Side-chain substitutions in a minibinder against a BAG domain protein

The starting design was a 94-residue helical minibinder that laid its first two helices against a largely helical site on its target, a BAG domain-containing protein from Apophysomyces. All structures and binding effects here were computed, and none was measured experimentally.

Target sequence: MDRRGWIYSAAVLAILSTGSVYYIIQEDKNVKRRKHAKAAERHALRQLLEINNDRLAIDKDIEKASQLTSETDKKQREYLLAKTNEMLLRLLERLDAIHPQSAILGELHRDQPATDYESSLMEGIKHKKKRLIKKIESDFARVDQLTKRVQ

Starting binder: EIMEFAEQALRELRHIFRRMGRYRDEDDDDDAVEELIRRAKRIIKFIVRHGNEEIIDELIEVLEEEAESNPENAEIFQYLLEQLQEYLEEREDD

Here is the predicted structure of the unmutated complex.
């Protein structure tokens, strides 16, 4: 192997080594970004679960109101219906604070395009959020129906 | 006690209007604004049903103030004022 062969071989090894280090650094950044997105998803899903658990507690109070049918129960029933209506409004406010894009990307990545993985997590949260809104609206409809009967 | 709920609902409505302006500026999808409008309607209905004249007058002032200060959304606030009037007429019929 002459001198030119050694120079080309050394240059190729230097290029491959530089590219390998760059690739390892980029892959590490990608892994860290995926881990961050998954942890953020877990946090958002926990918030949605807590909201739904509170909704179920409100649902019990709505059922209690449906069982208060006598004239002597009228004021208690009116209070309970008004209370559950306000609690449902508070649940919607908590739910609105969960923005799928902000929840997954955070403030630091807001200017960068979402990866396909991050986009799939955002769509999952958006879907679960919409499903929970439908349940809350069903509870509102039930409160409205019970309020009308008292009139 | 029920009056406390109506006062809380009015504060929540002011919060919704602040968020509504932010969403329109950030080019959010139409679903987000539509959800805020629906929530505003529920709050208005609740206040009309359970509030006294003082809170209802304050609600009208908030809607009129928002319509003037946010002309880009004036059609939304005019729609909400129309809904408020409809709910008040329904209350008086009962």
């Amino acid at each position: 192997m002459d001198r030119r062969g050694w120079i080309y071989s050394a240059a190729v090894l230097a290029i491959l080594s530089t590219g390998s280090v760059y690739y390892i650094i980029q892959e590490d950044k990608n892994v860290k970004r995926r881990k961050h997105a998954k942890a953020a998803e877990r946090h958002a899903l926990r918030q949605l679960l807590e909201i739904n658990n509170d909704r179920l507690a409100i649902d019990k109070d709505i059922e209690k109101a449906s069982q208060l049918t006598s004239e002597t129960d009228k004021k208690q029933r009116e209070y309970l219906l008004a209370k559950t209506n306000e609690m449902l409004l508070r649940l919607l406010e908590r739910l609105d604070a969960i923005h799928p894009q902000s929840a997954i990307l955070g403030e630091l990545h807001r200017d960068q395009p979402a990866t396909d993985y991050e986009s799939s997590l955002m769509e999952g949260i958006k879907h679960k959020k919409k499903r929970l809104i439908k349940k809350i609206e069903s509870d509102f409809a039930r409160v409205d129906q019970l309020t009308k009967r008292v009139q | 006690e029920i009056m406390e709920f109506a006062e809380q609902a009015l504060r929540e409505l002011r919060h919704i209007f602040r968020r509504m302006g932010r969403y329109r500026d950030e080019d959010d999808d139409d679903d987000a604004v539509e959800e805020l409008i629906r929530r505003a309607k529920r709050i208005i209905k609740f206040i009309v049903r359970h509030g006294n004249e003082e809170i209802i007058d304050e609600l009208i002032e908030v809607l009129e103030e928002e319509a003037e200060s946010n002309p880009e959304n004036a059609e939304i606030f005019q729609y909400l004022l129309e809904q408020l009037q409809e709910y008040l007429e329904e209350r008086e019929d009962d």

The binder's first helix ran along the target from Tyr79 to His99. Its second helix covered target Ala82, Leu89, Leu92 and Phe140, and formed salt bridges with Asp96, Lys130 and Asp144. Each candidate was made by substituting binder residues in the incumbent, the best design so far, and was compared with it.

1. The first candidate changed Gln8 to Glu and Phe46 to Leu. Gln8 had rested against target Glu86 and Arg90, and Phe46 against target Ala82 and Asn85. Predicted affinity decreased, and no reliable pose emerged. A new negative charge near Glu86 or the smaller side chain at 46 could have been responsible.

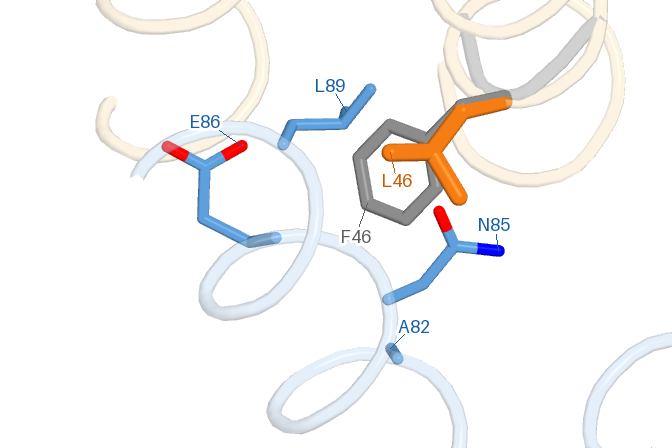
Phe46 to Leu, overlaid on the earlier pose near target Ala82, Asn85, Glu86 and Leu89, with the old side chain gray, the new one orange and target residues blue. These views use one predicted model apiece and draw its polar contacts as dashes; the description keeps to bonds found in a majority of the models.

2. Next came Phe5 to Tyr and His15 to Asn. Phe5 had lain across target Tyr79, Ala82, Lys83 and Glu86, while His15 touched target Glu93. This candidate was predicted to bind worse and could not be placed with confidence. Burying a hydroxyl at 5 may have been costly, though Asn15 could also have contributed.

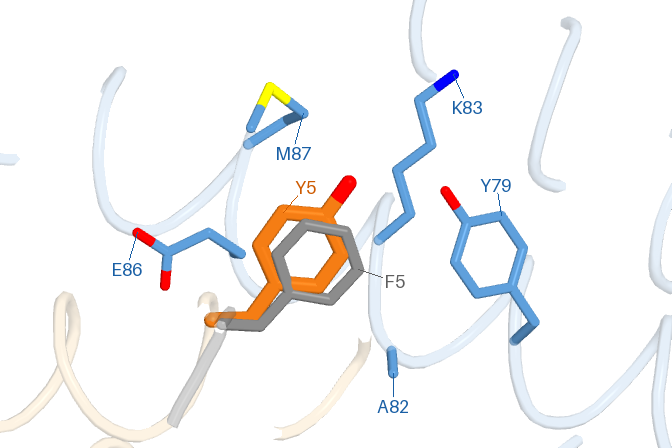
Phe5 to Tyr, with target Tyr79, Ala82, Lys83 and Glu86.

3. Ile2, which sat against target Tyr79 and Ala82, was changed to Trp. Predicted affinity fell, and the binder's position became uncertain. The indole was perhaps too bulky for this end of the interface.

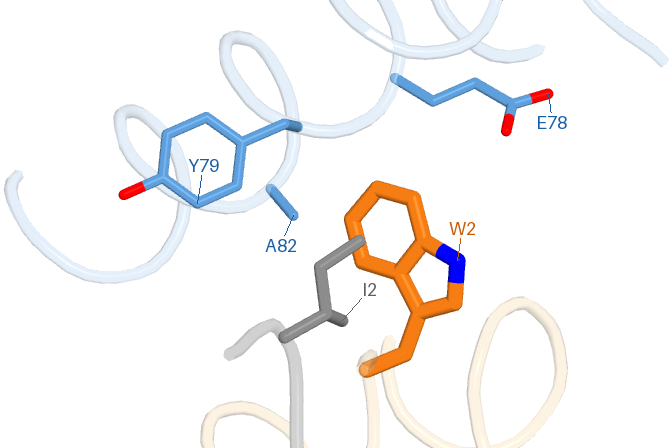
Ile2 to Trp, beside target Glu78, Tyr79 and Ala82.

4. This candidate combined Glu12 to Gln with Glu35 to Phe. Glu12 had been close to the like charges of target Glu86 and Glu93, and Glu35 only grazed target Ile133. It was predicted to bind far better and became the incumbent. Gln12 settled against Glu93, and Phe35 covered target Leu92, Asp96 and Ile133. Binder Phe46 also reached target Leu89, while His15 lost its contact. Relieving charge repulsion and covering a hydrophobic patch probably both helped, but their shares were not separated.

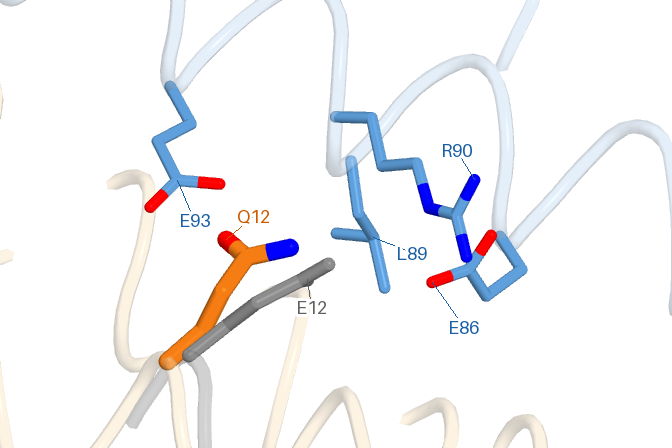
Glu12 to Gln, with target Glu86, Leu89, Arg90 and Glu93.

5. Arg19 to Ala was paired with Phe35 to Val. Arg19 had formed a salt bridge with target Asp96, and Phe35 had covered Leu92, Asp96 and Ile133. Predicted affinity dropped sharply, with no dependable pose. Alanine cannot form that bridge and valine has much less reach than a ring, so either loss might have mattered.

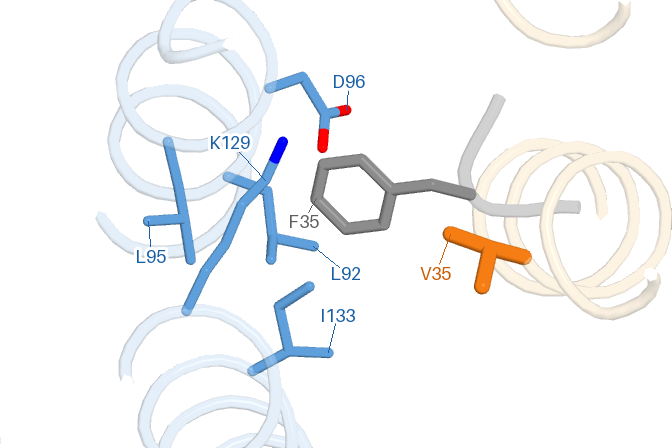
Phe35 to Val, near target Leu92, Asp96 and Ile133.

6. Phe46, now touching target Ala82, Asn85, Glu86 and Leu89, was changed to Trp. The candidate was predicted to bind far worse and had no convincing placement. Since this was the only substitution, the space along the target helix seemed to suit a phenyl ring much better than a larger indole.

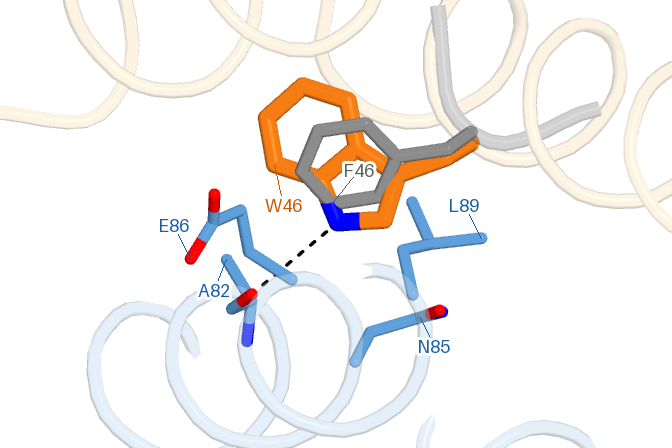
Phe46 to Trp, against target Ala82, Asn85, Glu86 and Leu89.

7. Arg42 to Phe replaced a residue that lay on target Phe140 and formed salt bridges with Glu137 and Asp144. Predicted affinity decreased greatly. Phe42 touched target Leu92, Glu137 and Phe140, but the bridges were gone, and binder Arg39 and Arg49 stopped packing against target Asp96 and Thr147, respectively. The rigid ring may have disturbed its neighbors while leaving two acids without a replacement partner.

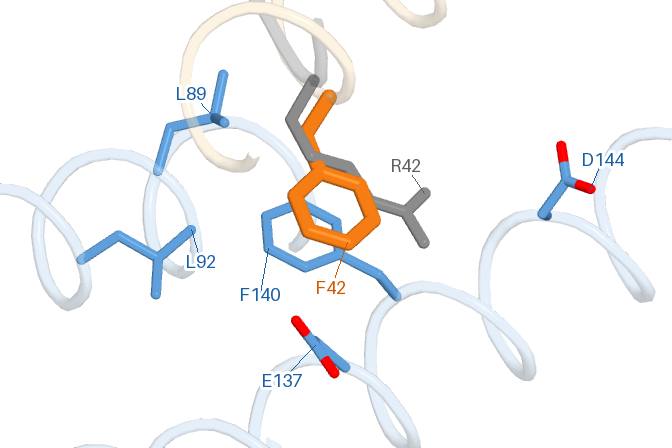
Arg42 to Phe, with target Leu92, Glu137, Phe140 and Asp144.

8. Arg42 to Asn came with Phe46 to Gln. The arginine had engaged target Glu137, Phe140 and Asp144, and the ring had spanned target Ala82 to Leu89. This candidate was predicted to bind much worse, and its pose was unresolved. Two polar amides were probably poor cover for Leu89 and Phe140, although neither was tested alone.

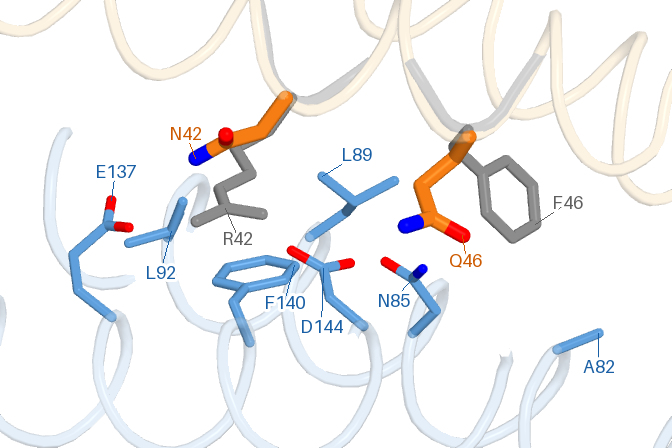
Phe46 to Gln and Arg42 to Asn, overlaid on the earlier pose near target Ala82, Leu89, Glu137, Phe140 and Asp144.

9. The next pair was Phe5 to Met and His15 to Arg. Phe5 still lay on target Tyr79, Ala82, Lys83 and Glu86, whereas His15 had no lasting contact. Predicted affinity increased, and both substitutions were carried forward. Met5 kept the ring's partners, and Arg15 formed a salt bridge with target Glu93. That bridge was the likelier explanation, though methionine's flexibility may also have helped.

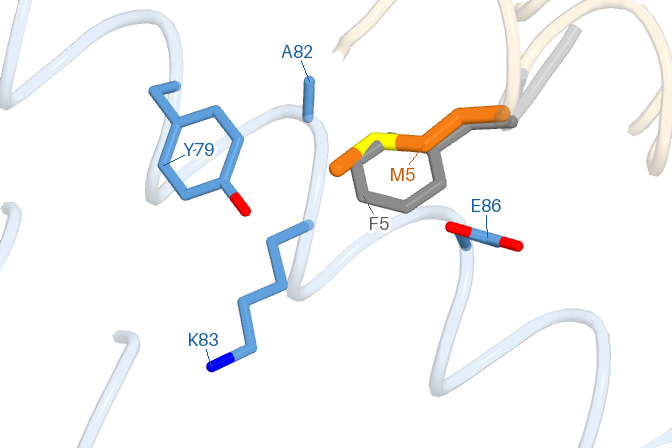
Phe5 to Met, across target Tyr79, Ala82, Lys83 and Glu86.

10. This candidate carried Asp29 to Asn, Phe35 to Val and Asp94 to Ser. In the incumbent, Asp29 had no persistent contact, Phe35 covered target Leu92, Asp96 and Ile133, and Asp94 touched target Gln151. It was predicted to bind far worse and adopted a different pose. Asn29 met target Lys126, Val35 lay against target Leu92, Glu137 and Phe140, and Ser94 came away. Losing the ring may have freed the binder to shift, but again Val35 was not isolated.

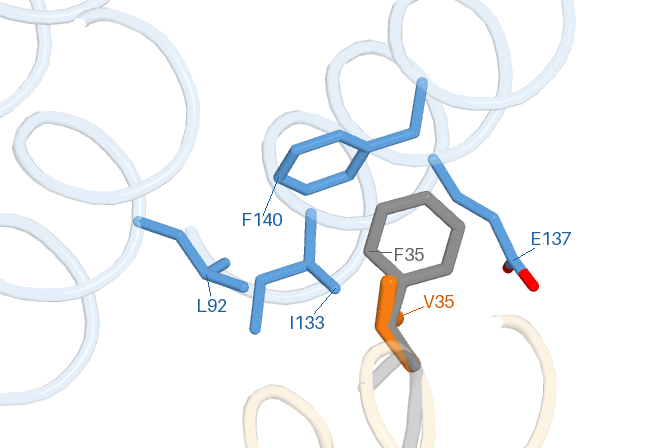
Phe35 to Val, with the old binder overlaid on the new pose near target Leu92, Ile133, Glu137 and Phe140.

11. Met5 to Ile, Arg15 to Val and Arg19 to His all altered the first helix. Met5 had rested on the target's Tyr79 to Glu86 stretch, and the arginines had paired with target Glu93 and Asp96. Predicted affinity fell steeply, leaving no trustworthy pose. Removing both long cations from an acidic surface was a plausible cause, and the beta-branched replacements may also have weakened the helix.

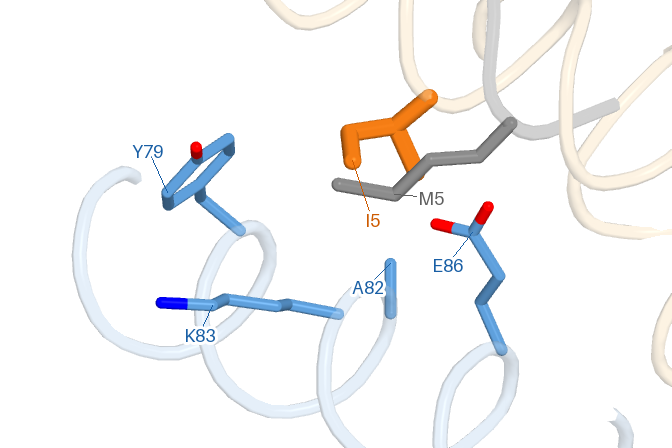
Met5 to Ile, with target Tyr79, Ala82, Lys83 and Glu86.

12. Phe35 to Trp enlarged the ring lying on target Leu92, Asp96 and Ile133. Predicted affinity was about unchanged, so Phe35 stayed. Trp35 kept the hydrophobic contacts and hydrogen-bonded to Asp96, but binder Asp31 lost its salt bridges to target Lys126 and Lys130. The gain and the losses may have canceled.

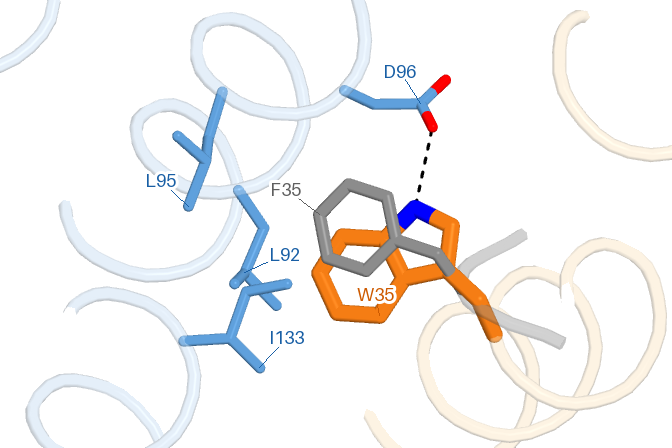
Phe35 to Trp, beside target Leu92, Leu95, Asp96 and Ile133.

13. Ala32, which had no regular contact with the target, was changed to Glu. The candidate was predicted to bind better and took over as incumbent. Glu32 only brushed target His99, too little to explain the gain. An acid near the start of a helix can stabilize it, which was one possibility.

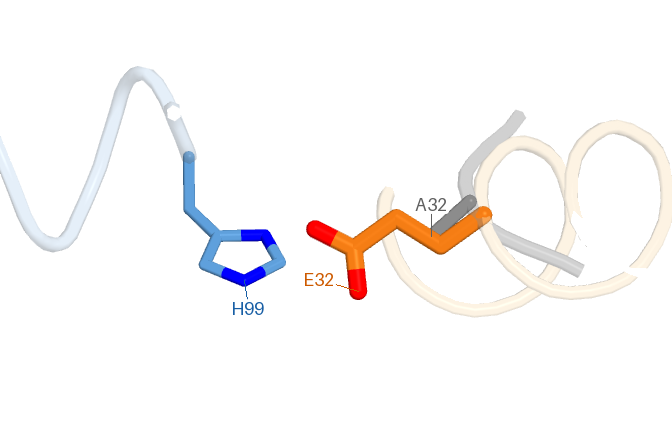
Ala32 to Glu, near target His99.

14. Glu32 to Leu then replaced the residue brushing target His99. Predicted affinity decreased greatly, and no pose could be assigned reliably. So faint a contact did not account for this, especially as alanine had been tolerated. A bulky hydrophobic group may have been unsuited to this polar edge.

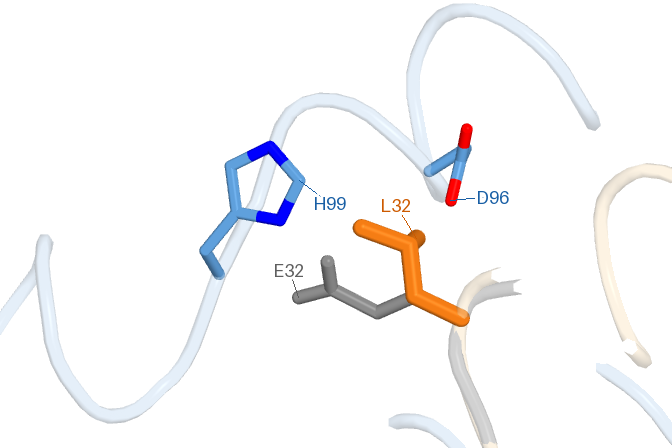
Glu32 to Leu, overlaid on the earlier pose near target Asp96 and His99.

15. Val33 to Leu, Ile60 to Tyr and Asp94 to Gln were made together. Only Asp94 had engaged the target, through a hydrogen bond to Gln151. The candidate was predicted to bind about as well, and the incumbent was kept. Leu33 and Tyr60 stayed clear of the target, and Gln94 scarcely reached Gln151, suggesting that the hydrogen bond mattered little.

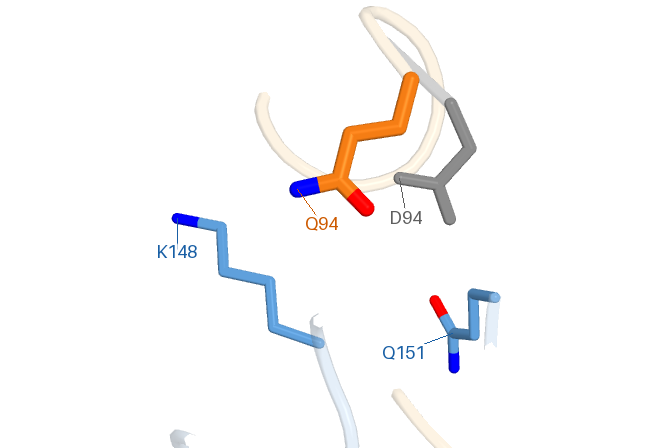
Asp94 to Gln, with target Lys148 and Gln151.

16. This candidate combined Asp31 to Glu, Arg42 to Leu and His50 to Tyr. Asp31 had paired with target Lys126, Arg42 had engaged target Glu137, Phe140 and Asp144, and His50 had touched target Ala82. Predicted affinity increased, making this the incumbent. The longer Glu31 reached both Lys126 and Lys130, Leu42 lay on Phe140, and Tyr50 stayed on Ala82. Binder Arg38 picked up Glu137, which may have made Arg42's bridges easier to spare than with Phe42. No single substitution could be credited.

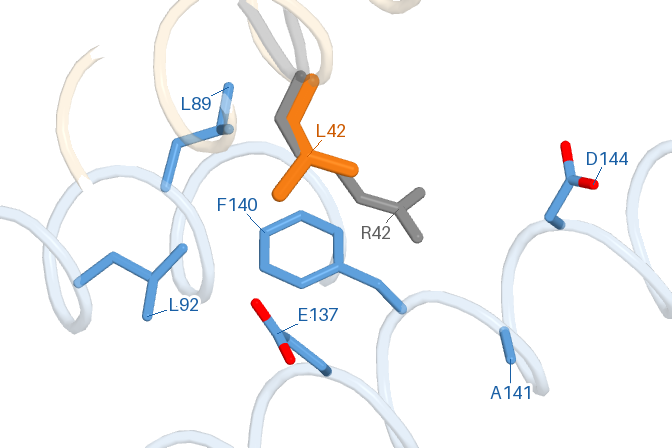
Arg42 to Leu, with target Leu92, Glu137, Phe140 and Asp144.

Candidate 16 was the best overall, with a confidently modelled interface, and was predicted to bind far better than the start. It had accumulated Met5, Gln12, Arg15, Glu31, Glu32, Phe35, Leu42 and Tyr50.

Final binder: EIMEMAEQALRQLRRIFRRMGRYRDEDDDDEEVEFLIRRAKLIIKFIVRYGNEEIIDELIEVLEEEAESNPENAEIFQYLLEQLQEYLEEREDD

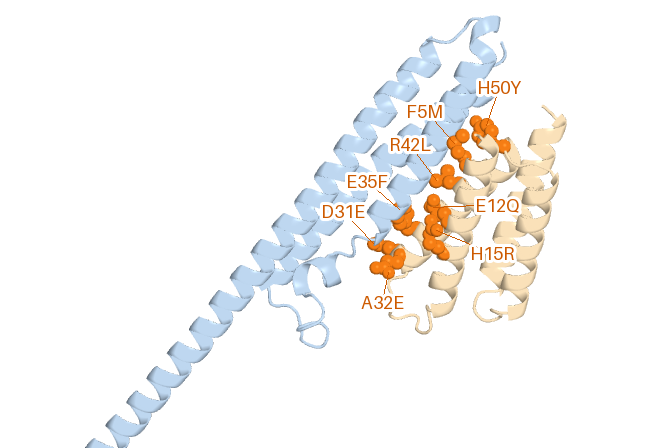
The final complex, with the target pale blue, the binder pale orange and side chains that differ from the start as orange spheres.

For this target, the predictions favored well-fitted hydrophobic side chains bordered by complementary charges. Binder Ile2 and Met5 covered the area around target Ala82, while Ile43 and Phe46 covered Leu89. Position 35 suited an aromatic ring, Phe or Trp, over target Leu92 and Ile133. Leu42 served against target Phe140 in a design where binder Arg38 paired with Glu137, and Lys45 and Arg49 with Asp144.

The favored charge pattern put a neutral Gln at 12 and arginines at 15, 19 and 39, facing target Glu93 and Asp96. It also put Glu at 31, facing target Lys126 and Lys130, and Glu at 32 on the rim.

The clearest things to avoid, each predicted to weaken binding on its own, were Trp at 2 or 46, Phe at 42 and Leu at 32. On weaker evidence from combined substitutions, the predictions also disfavored acids near target Glu86 and Glu93, Val at 35, Leu or Gln at 46, and removing Arg19.